# Designing a minibinder against a Bathyarchaeota PIN domain protein

The target is a PIN domain-containing protein from unclassified Candidatus Bathyarchaeota.

Target sequence: MSQRLIFDASGILNLLRILGGRAPDVLRRGSTITLAFYEVGNALWRECSLLGRITSEEASKTIRTVFGLLQTMNVVELKSEKIGDSILNLAIKLGITYYDASYLAEAIRTGGVLVTDDEKLSKAAESIGLKTKTSRELIDHP

Starting binder sequence: QREYFDWTLPLENANEDSIATFKFLLIQENEEFYSSLSKDDARFAFEQVGKYREIIKNDDGTVTLRQDIDELKEAVKKRQ

Computed backbone of the complex, before any changes:
């Protein structure tokens, strides 16, 4: 009944986009890892500093909204030597970044479903037998 | 036929932070369009988001922020 849901940054942002004010009800029962905070922050920095699409004030307002949402979730820190070794071996085995492998390792550790809209990450997860859902699939088939 | 970007939230959450977030989410949904633009045109397109945004009060105590995507793209074309 209670399958654990592990969200990456792409899944979180897309659920926020699709569900608006209903996003907290879905996300607060799920988990993410601390990396998601950095990915959101870096995306906003890129939109502002590299792409010039938003101002620093707009980025600050957005980070307050999104970090407020992230803080309602179960946020997991992957900081033990054991989990670090597992992430590293997974990244090497699959030919993916340590960052991407971190989400997979948490899904493996919990036996959970990875919720991501990143096709590369979902394909990597499926290649090792993990269950995945896109944000749309989660809404349609909770 | 007209393309809109809609984002629905409780009325009490319709603030400056949510408006900035709306703009960011709109860019993410329309990444291909924004990627095709120069830096100056992209900033102009982003600034137009707030200009033609509709605020729709719903019966259930929520509001929908609506951006007409076709008008946004047309405004950018006219500037060019």
């Amino acid at each position: 009944m209670s399958q654990r849901l592990i969200f990456d940054a792409s899944g979180i942002l897309n659920l926020l986009r699709i569900l608006g004010g209903r996003a907290p009800d879905v996300l607060r029962r799920g988990s993410t890892i601390t990396l998601a905070f950095y990915e959101v922050g870096n995306a906003l920095w890129r939109e502002c500093s590299l792409l010039g699409r938003i101002t620093s004030e707009e980025a600050s307002k957005t980070i307050r909204t999104v970090f407020g949402l992230l803080q309602t979730m179960n946020v997991v820190e992957l900081k033990s030597e054991k989990i670090g070794d597992s992430i590293l071996n997974l990244a090497i085995k699959l030919g993916i970044t340590y960052y991407d492998a971190s989400y997979l390792a948490e899904a493996i550790r919990t036996g959970g479903v990875l919720v991501t809209d990143d096709e590369k990450l979902s394909k990597a997860a499926e290649s090792i037998g993990l269950k995945t859902k896109t944000s749309r699939e989660l809404i349609d088939h909770p | 036929q007209r393309e809109y970007f809609d984002w629905t939230l409780p009325l009490e959450n319709a603030n400056e932070d949510s408006i900035a977030t709306f703009k960011f989410l709109l860019i993410q949904e329309n990444e291909e369009f924004y990627s095709s633009l120069s830096k100056d045109d992209a900033r102009f397109a982003f600034e137009q988001v707030g200009k033609y945004r509709e605020i729709i009060k719903n019966d259930d105590g929520t509001v929908t922020l609506r951006q007409d995507i076709d008008e946004l793209k047309e405004a950018v074309k006219k500037r060019q």

Every structure and outcome described here is computed, and no binding has been measured.

## Trial 1: glutamate 29 to leucine, serine 35 to aspartate, lysine 39 to leucine

These mutations replace Glu29, which forms a salt bridge with target Arg17; Ser35, which hydrogen-bonds to target Arg53; and Lys39, which hydrogen-bonds to the backbone of target Leu50. The set is computed to be unfavorable and is discarded. Leu29 rests against target Asn14 and Arg17, and Leu39 only grazes target Leu51. Asp35 gains a salt bridge to Arg53, but binder Glu31 loses its own. Giving up polar contacts may be the cost, though no single mutation can be blamed.

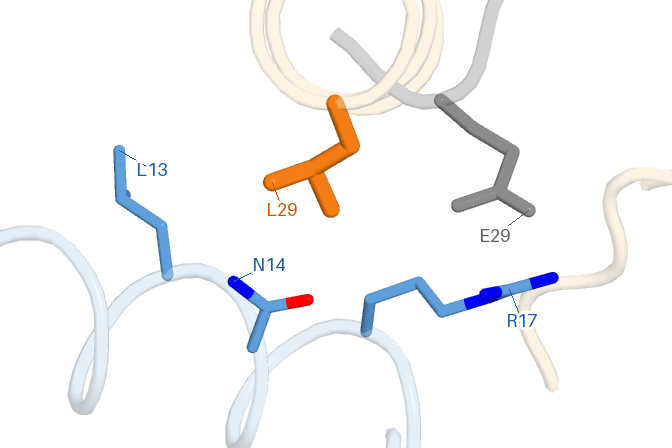
Glutamate 29 to leucine beside target Leu13, Asn14 and Arg17, with the old side chain gray, the new one orange and target residues blue. These views use one predicted model apiece and draw its polar contacts as dashes; the discussion ignores those that don't recur across predictions.

## Trial 2: lysine 39 to tryptophan

Lys39, in the binder's third helix, bonds to the backbone of target Leu50 and touches target Gly52. The calculation disfavors tryptophan here, and lysine stays. The ring covers target Leu50, Leu51 and Gly52, but the backbone hydrogen bond disappears, as does the bond from binder Ser35 to target Arg53. Added nonpolar contact apparently does not repay these losses.

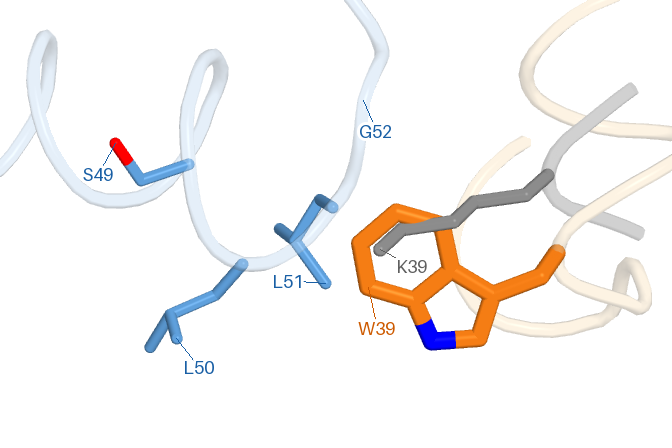
Lysine 39 to tryptophan, with target Ser49, Leu50, Leu51 and Gly52.

## Trial 3: glutamine 28 to leucine, phenylalanine 46 to methionine

Gln28, in the binder's first helix, hydrogen-bonds to target Glu47, while Phe46, in the third, lies against target Ile54 and Glu58. Replacing both is strongly favored by the calculation, and this design becomes the baseline. Leu28 meets target Leu13, Met46 only brushes target Arg53, and binder Ile27 gains contact with Glu47. The new pairing of leucines is a plausible source of the gain, but relief from the bulky phenylalanine could also contribute.

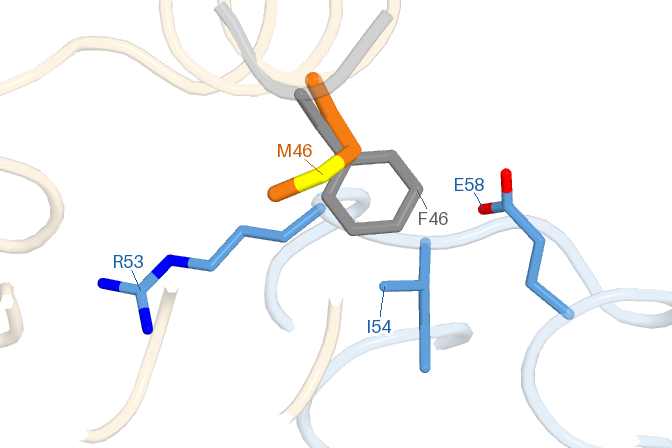
Phenylalanine 46 to methionine, with target Arg53, Ile54 and Glu58.

## Trial 4: tryptophan 7 to phenylalanine

Trp7, on the binder's first strand, lies against target Leu16, Arg17 and Gly20 and hydrogen-bonds to the Leu16 backbone. Phenylalanine is computed to be strongly unfavorable, so tryptophan remains. The smaller ring touches the same residues but lacks the indole NH, which suggests that the hydrogen bond is an important part of this anchor.

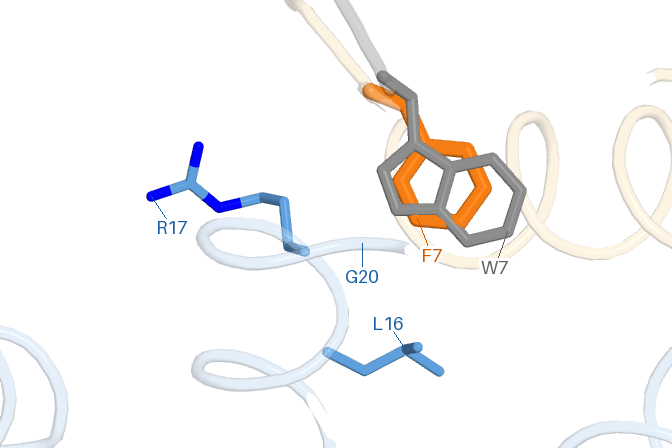
Tryptophan 7 to phenylalanine, with target Leu16, Arg17 and Gly20.

## Trial 5: phenylalanine 5 to aspartate, isoleucine 27 to arginine

Binder Phe5 rests on target Arg17, and binder Ile27 lies against target Glu47 and Arg53. The calculation strongly disfavors this pair of mutations, and neither is kept. The binder can no longer be placed reliably, so its new contacts are unknown. Arg27 might be repelled by Arg53, or the new charges might disturb the binder's fold.

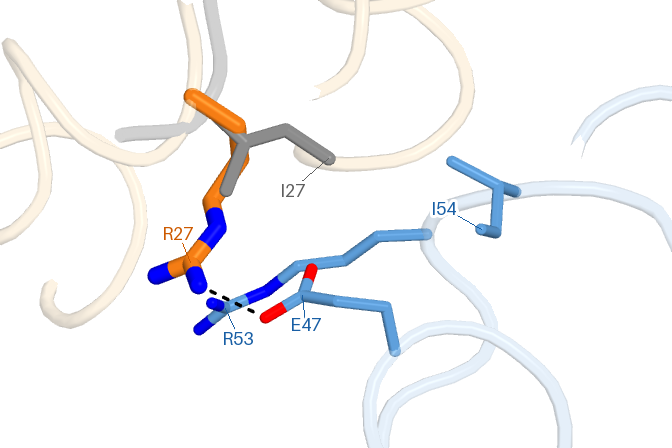
Isoleucine 27 to arginine, with target Glu47, Arg53 and Ile54.

## Trial 6: threonine 21 to tyrosine

Thr21, in the binder's first helix, fits against target Thr62 and Thr65, bonding to the former through its backbone and to the latter through its side chain. Tyrosine is computed to be highly unfavorable and is dropped. The prediction yields no trustworthy arrangement of the complex, probably because the large ring cannot fit where the helices approach so closely.

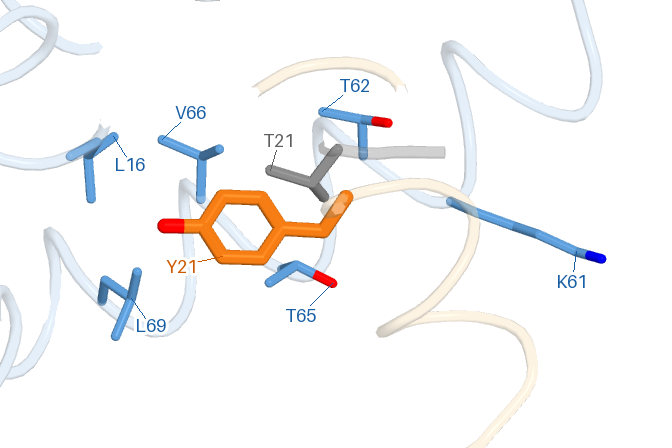
Threonine 21 to tyrosine, with target residues including Leu16, Thr62 and Thr65.

## Trial 7: phenylalanine 5 to valine

This mutation replaces the ring on the binder's first strand that touches target Arg17. The result is computed to be essentially neutral, and the baseline keeps Phe5. Val5 makes no lasting contact, while binder Leu9 reaches target Gly20 and binder Ser35 bonds again to target Arg53. The ring seems dispensable, or its loss is offset by these contacts.

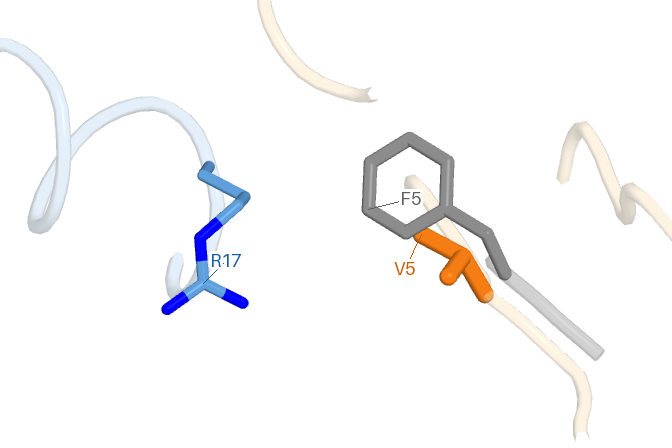
Phenylalanine 5 to valine, with target Arg17.

## Trial 8: glutamate 29 to glutamine

Glu29, in the binder's first helix, lies against target Arg17 and forms a salt bridge with it. Glutamine is favored by the calculation and joins the baseline. It stays against Arg17 and now makes a hydrogen bond. A polar partner evidently suffices, and a neutral amide may cost less to withdraw from water than a carboxylate. Leucine, tried with other mutations in trial 1, offers no such bond.

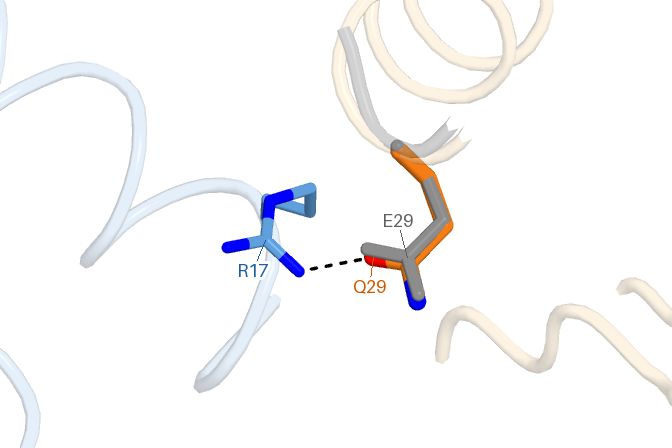
Glutamate 29 to glutamine, with target Arg17.

## Trial 9: tryptophan 7 to tyrosine, isoleucine 27 to valine, lysine 39 to proline

In the baseline, Trp7 and Lys39 bond to the backbones of target Leu16 and Leu50, respectively, and Ile27 touches target Glu47 and Arg53. Together the mutations are computed to be strongly unfavorable, and all are set aside. Val27 keeps its partners, but Tyr7 loses the hydrogen bond and its contact with target Arg17, and Pro39 disengages. Binder Thr21 and Leu28 also lose target Thr65 and Leu13, respectively. The result agrees with trial 4, although proline in a helix could also be responsible.

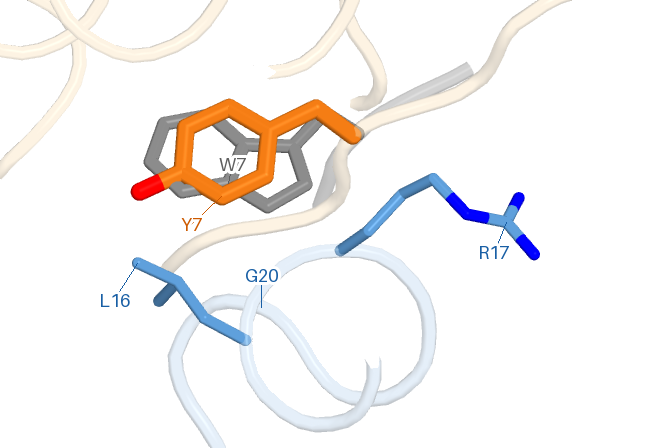
Tryptophan 7 to tyrosine, with target Leu16, Arg17 and Gly20.

## Trial 10: proline 10 to leucine

Pro10, on the binder's first strand, makes only glancing contact with target Gly21. The calculation disfavors leucine, and proline is retained. Leu10 has no persistent partner on the target. The contacts explain little here; proline's rigidity may help shape the strand.

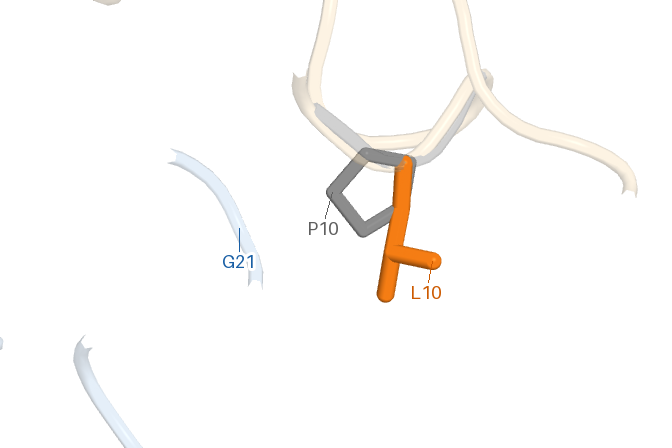
Proline 10 to leucine, with target Gly21.

## Trial 11: threonine 21 to valine

Binder Thr21 touches target Thr62 and Thr65 and hydrogen-bonds to Thr65. Valine, a near match in shape, is computed to be unfavorable and is not adopted. It touches both threonines but cannot form the bond, and binder Asp17 loses its salt bridge to target Arg64. Taken with trial 6, this suggests that the site needs both small size and a hydroxyl.

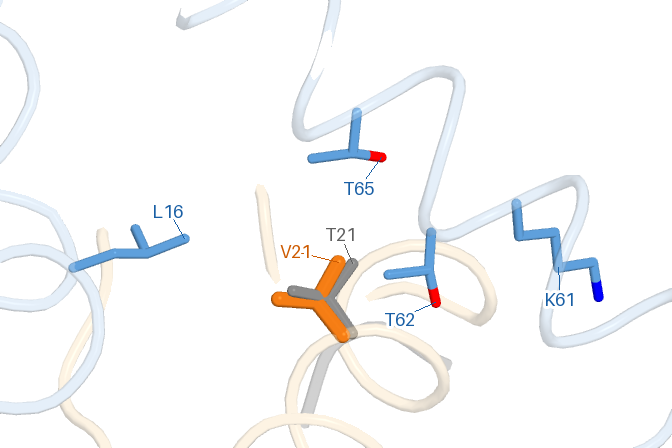
Threonine 21 to valine, with target Leu16, Lys61, Thr62 and Thr65.

## Trial 12: glutamate 16 to arginine

Glu16, early in the binder's first helix, forms a salt bridge with target Lys61. Reversing its charge is disfavored by the calculation, so glutamate stays. Arg16 hardly reaches Lys61, and binder Arg43 loses its bonds to target Arg53 and Glu58. The likely cause is the exchange of an attractive charge pair for a repulsive one.

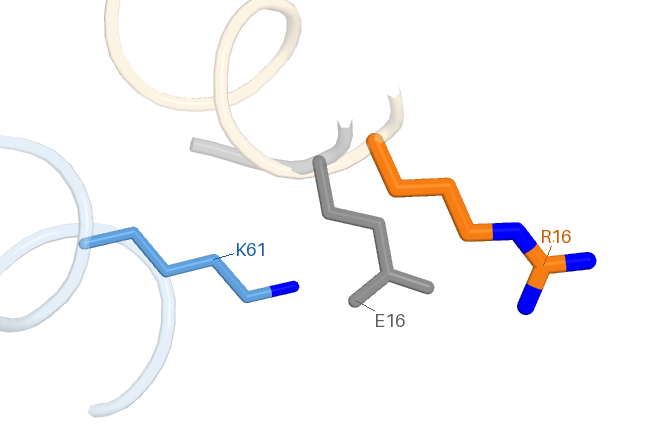
Glutamate 16 to arginine, with target Lys61.

## Trial 13: threonine 8 to tyrosine, isoleucine 27 to proline, arginine 43 to glutamate

Binder Thr8 shares a backbone hydrogen bond with target Gly21, and Ile27 touches target Glu47 and Arg53. Binder Arg43 bonds to the Arg53 backbone and forms a salt bridge with target Glu58. The combination is computed to be very unfavorable and is not carried forward. Tyr8 preserves the backbone bond, Pro27 retains only Arg53, and Glu43 trades its polar contacts for contact with target Gly52. Binder Asp17 and Thr21 also lose target Arg64 and Thr65, respectively. A distorted helix and the reversed charge are both plausible causes.

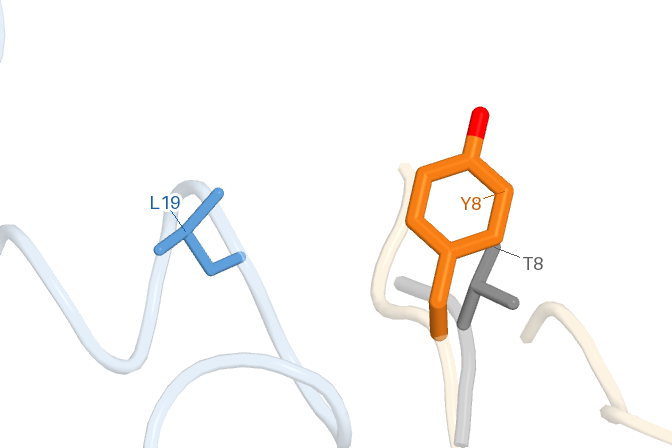
Threonine 8 to tyrosine, with target Leu19.

## Trial 14: methionine 46 to asparagine

Met46, in the binder's third helix, only skims target Arg53. The calculation favors asparagine, which enters the baseline. Asn46 hydrogen-bonds to target Glu58, and binder Lys39 shifts its backbone partner from target Leu50 to Ser49. A short hydrogen-bond donor appears to suit this charged patch better than a long nonpolar side chain.

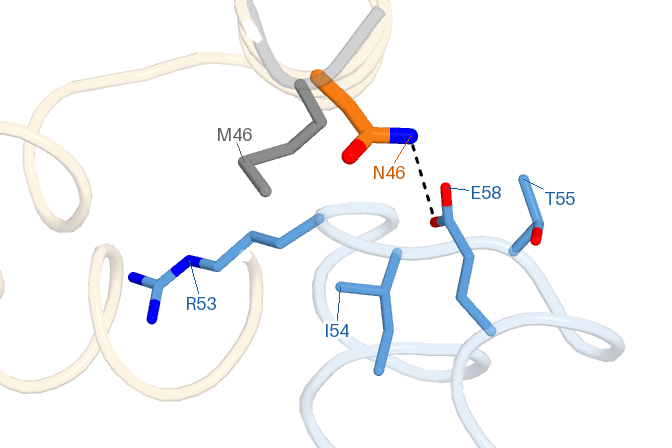
Methionine 46 to asparagine, with target Arg53, Ile54, Thr55 and Glu58.

## Trial 15: glutamine 67 to isoleucine

Gln67, on the binder's third strand, has no regular contact with the target. Isoleucine is computed to make little difference, and the baseline is unchanged. Ile67 also lies away from the interface, which probably explains the indifference.

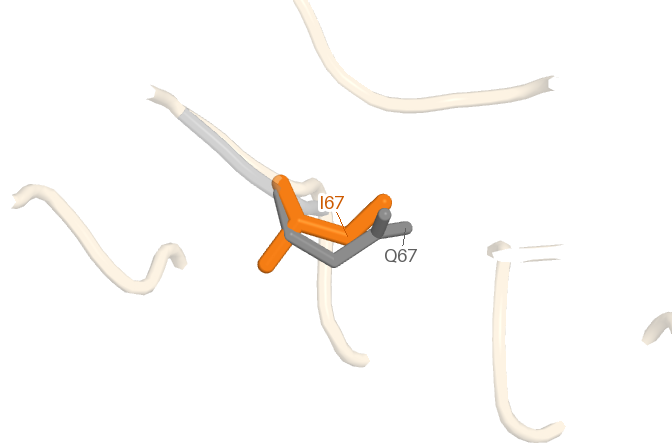
Glutamine 67 to isoleucine, with no target residue near enough to draw.

## Trial 16: aspartate 17 to glutamate

Asp17, in the binder's first helix, touches target Lys61 and forms a salt bridge with target Arg64. The calculation has no clear preference, so aspartate remains. Glu17 makes the same contacts, suggesting that these long, flexible target side chains accommodate an acid of either length.

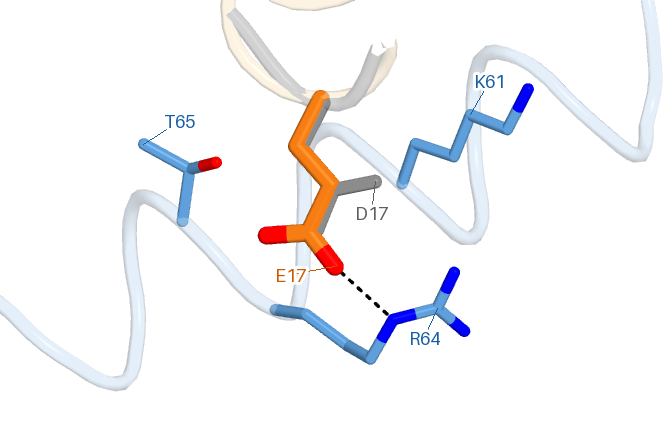
Aspartate 17 to glutamate, with target Lys61, Arg64 and Thr65.

## Trial 17: leucine 11 to alanine, alanine 14 to leucine, arginine 79 to histidine

Leu11 and Ala14 lie in a binder loop and Arg79 in its fourth helix, and none engages the target consistently. The set is computed to be favorable and becomes the baseline. The new residues do not engage the target either, so contacts cannot explain the gain. An effect on the binder's own conformation is possible, but cannot be assigned to any one mutation.

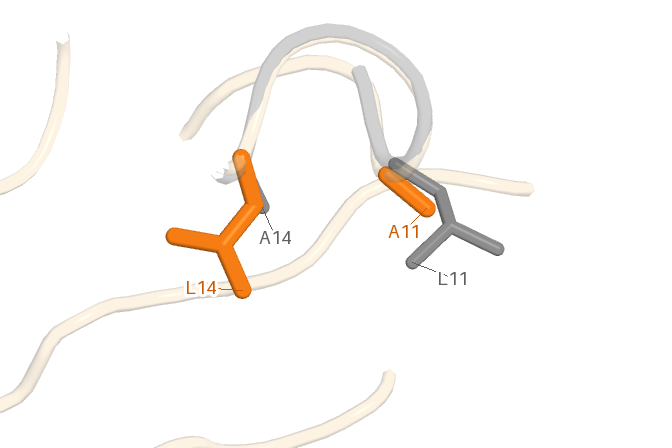
Leucine 11 to alanine and alanine 14 to leucine, with no target residue near enough to draw.

## Trial 18: phenylalanine 24 to proline

Phe24 projects from the binder's first helix among target Leu13, Leu44, Glu47 and Thr62. Proline is strongly disfavored by the calculation, and phenylalanine is kept. The binder's position on the target becomes uncertain. Proline probably both empties this largely nonpolar pocket and disrupts the helix that carries much of the interface.

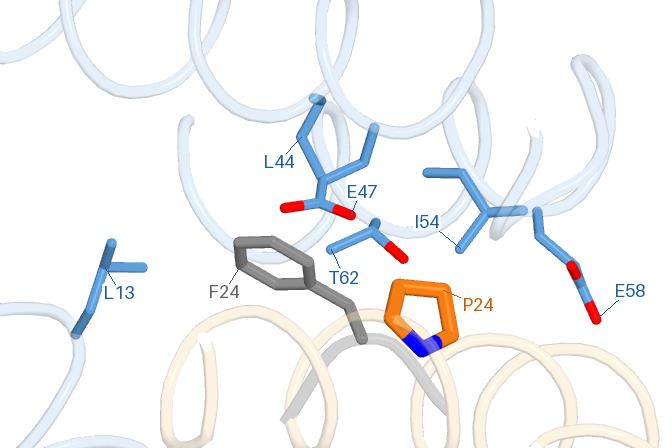
Phenylalanine 24 to proline, with target residues including Leu13, Leu44, Glu47 and Thr62.

## Trial 19: asparagine 46 to aspartate

Binder Asn46 rests against target Arg53 and hydrogen-bonds to target Glu58. Aspartate is computed to be unfavorable, leaving asparagine in place. Asp46 loses the bond and sets a negative charge close to Glu58. Since the shapes are so similar, the change from donor to like charge is the likely cause.

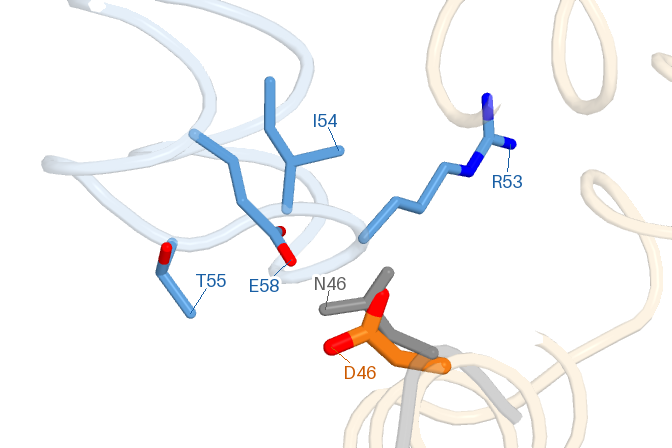
Asparagine 46 to aspartate, with target Arg53, Ile54, Thr55 and Glu58.

## The resulting design

The best design is the baseline from trial 17, carrying Ala11, Leu14, Leu28, Gln29, Asn46 and His79. The calculation strongly favors it over the starting binder and predicts its interface with confidence.

Final binder sequence: QREYFDWTLPAENLNEDSIATFKFLLILQNEEFYSSLSKDDARFANEQVGKYREIIKNDDGTVTLRQDIDELKEAVKKHQ

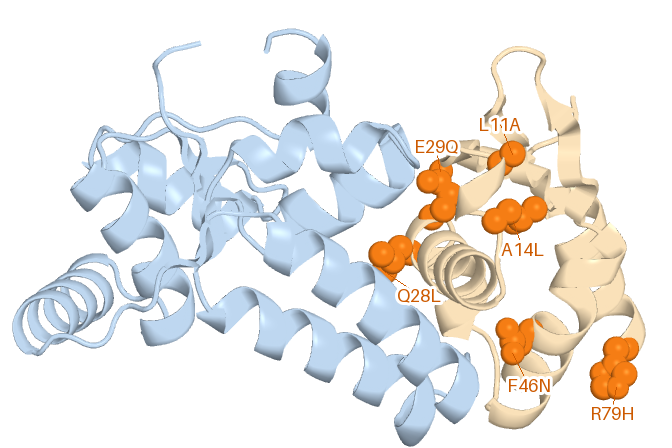
The final complex, with the target pale blue, the binder pale orange and side chains that differ from the start as orange spheres.

## What the predictions favor for this target

The binder's first helix carries most of the modelled interface. The predictions favor a large nonpolar residue at position 24, among target Leu13, Leu44 and Thr62, and a small hydroxyl-bearing one at 21, beside target Thr65. Leucine at 28, facing target Leu13, is supported only as part of a paired mutation. Acids at binder positions 16 and 17 complement target Lys61 and Arg64, whereas neutral glutamine at 29 is preferred to glutamate beside target Arg17.

On either side of this helix, the predictions favor hydrogen-bond donors: tryptophan at 7 for the backbone of target Leu16, lysine at 39 for the backbone around target Ser49 and Leu50, and asparagine at 46 for target Glu58. They disfavor removing these donors, crowding position 21, and placing like charges beside target Lys61 or Glu58. Proline is best kept at binder position 10 and out of the interface helices, since every design that introduces it there is computed to be strongly unfavorable.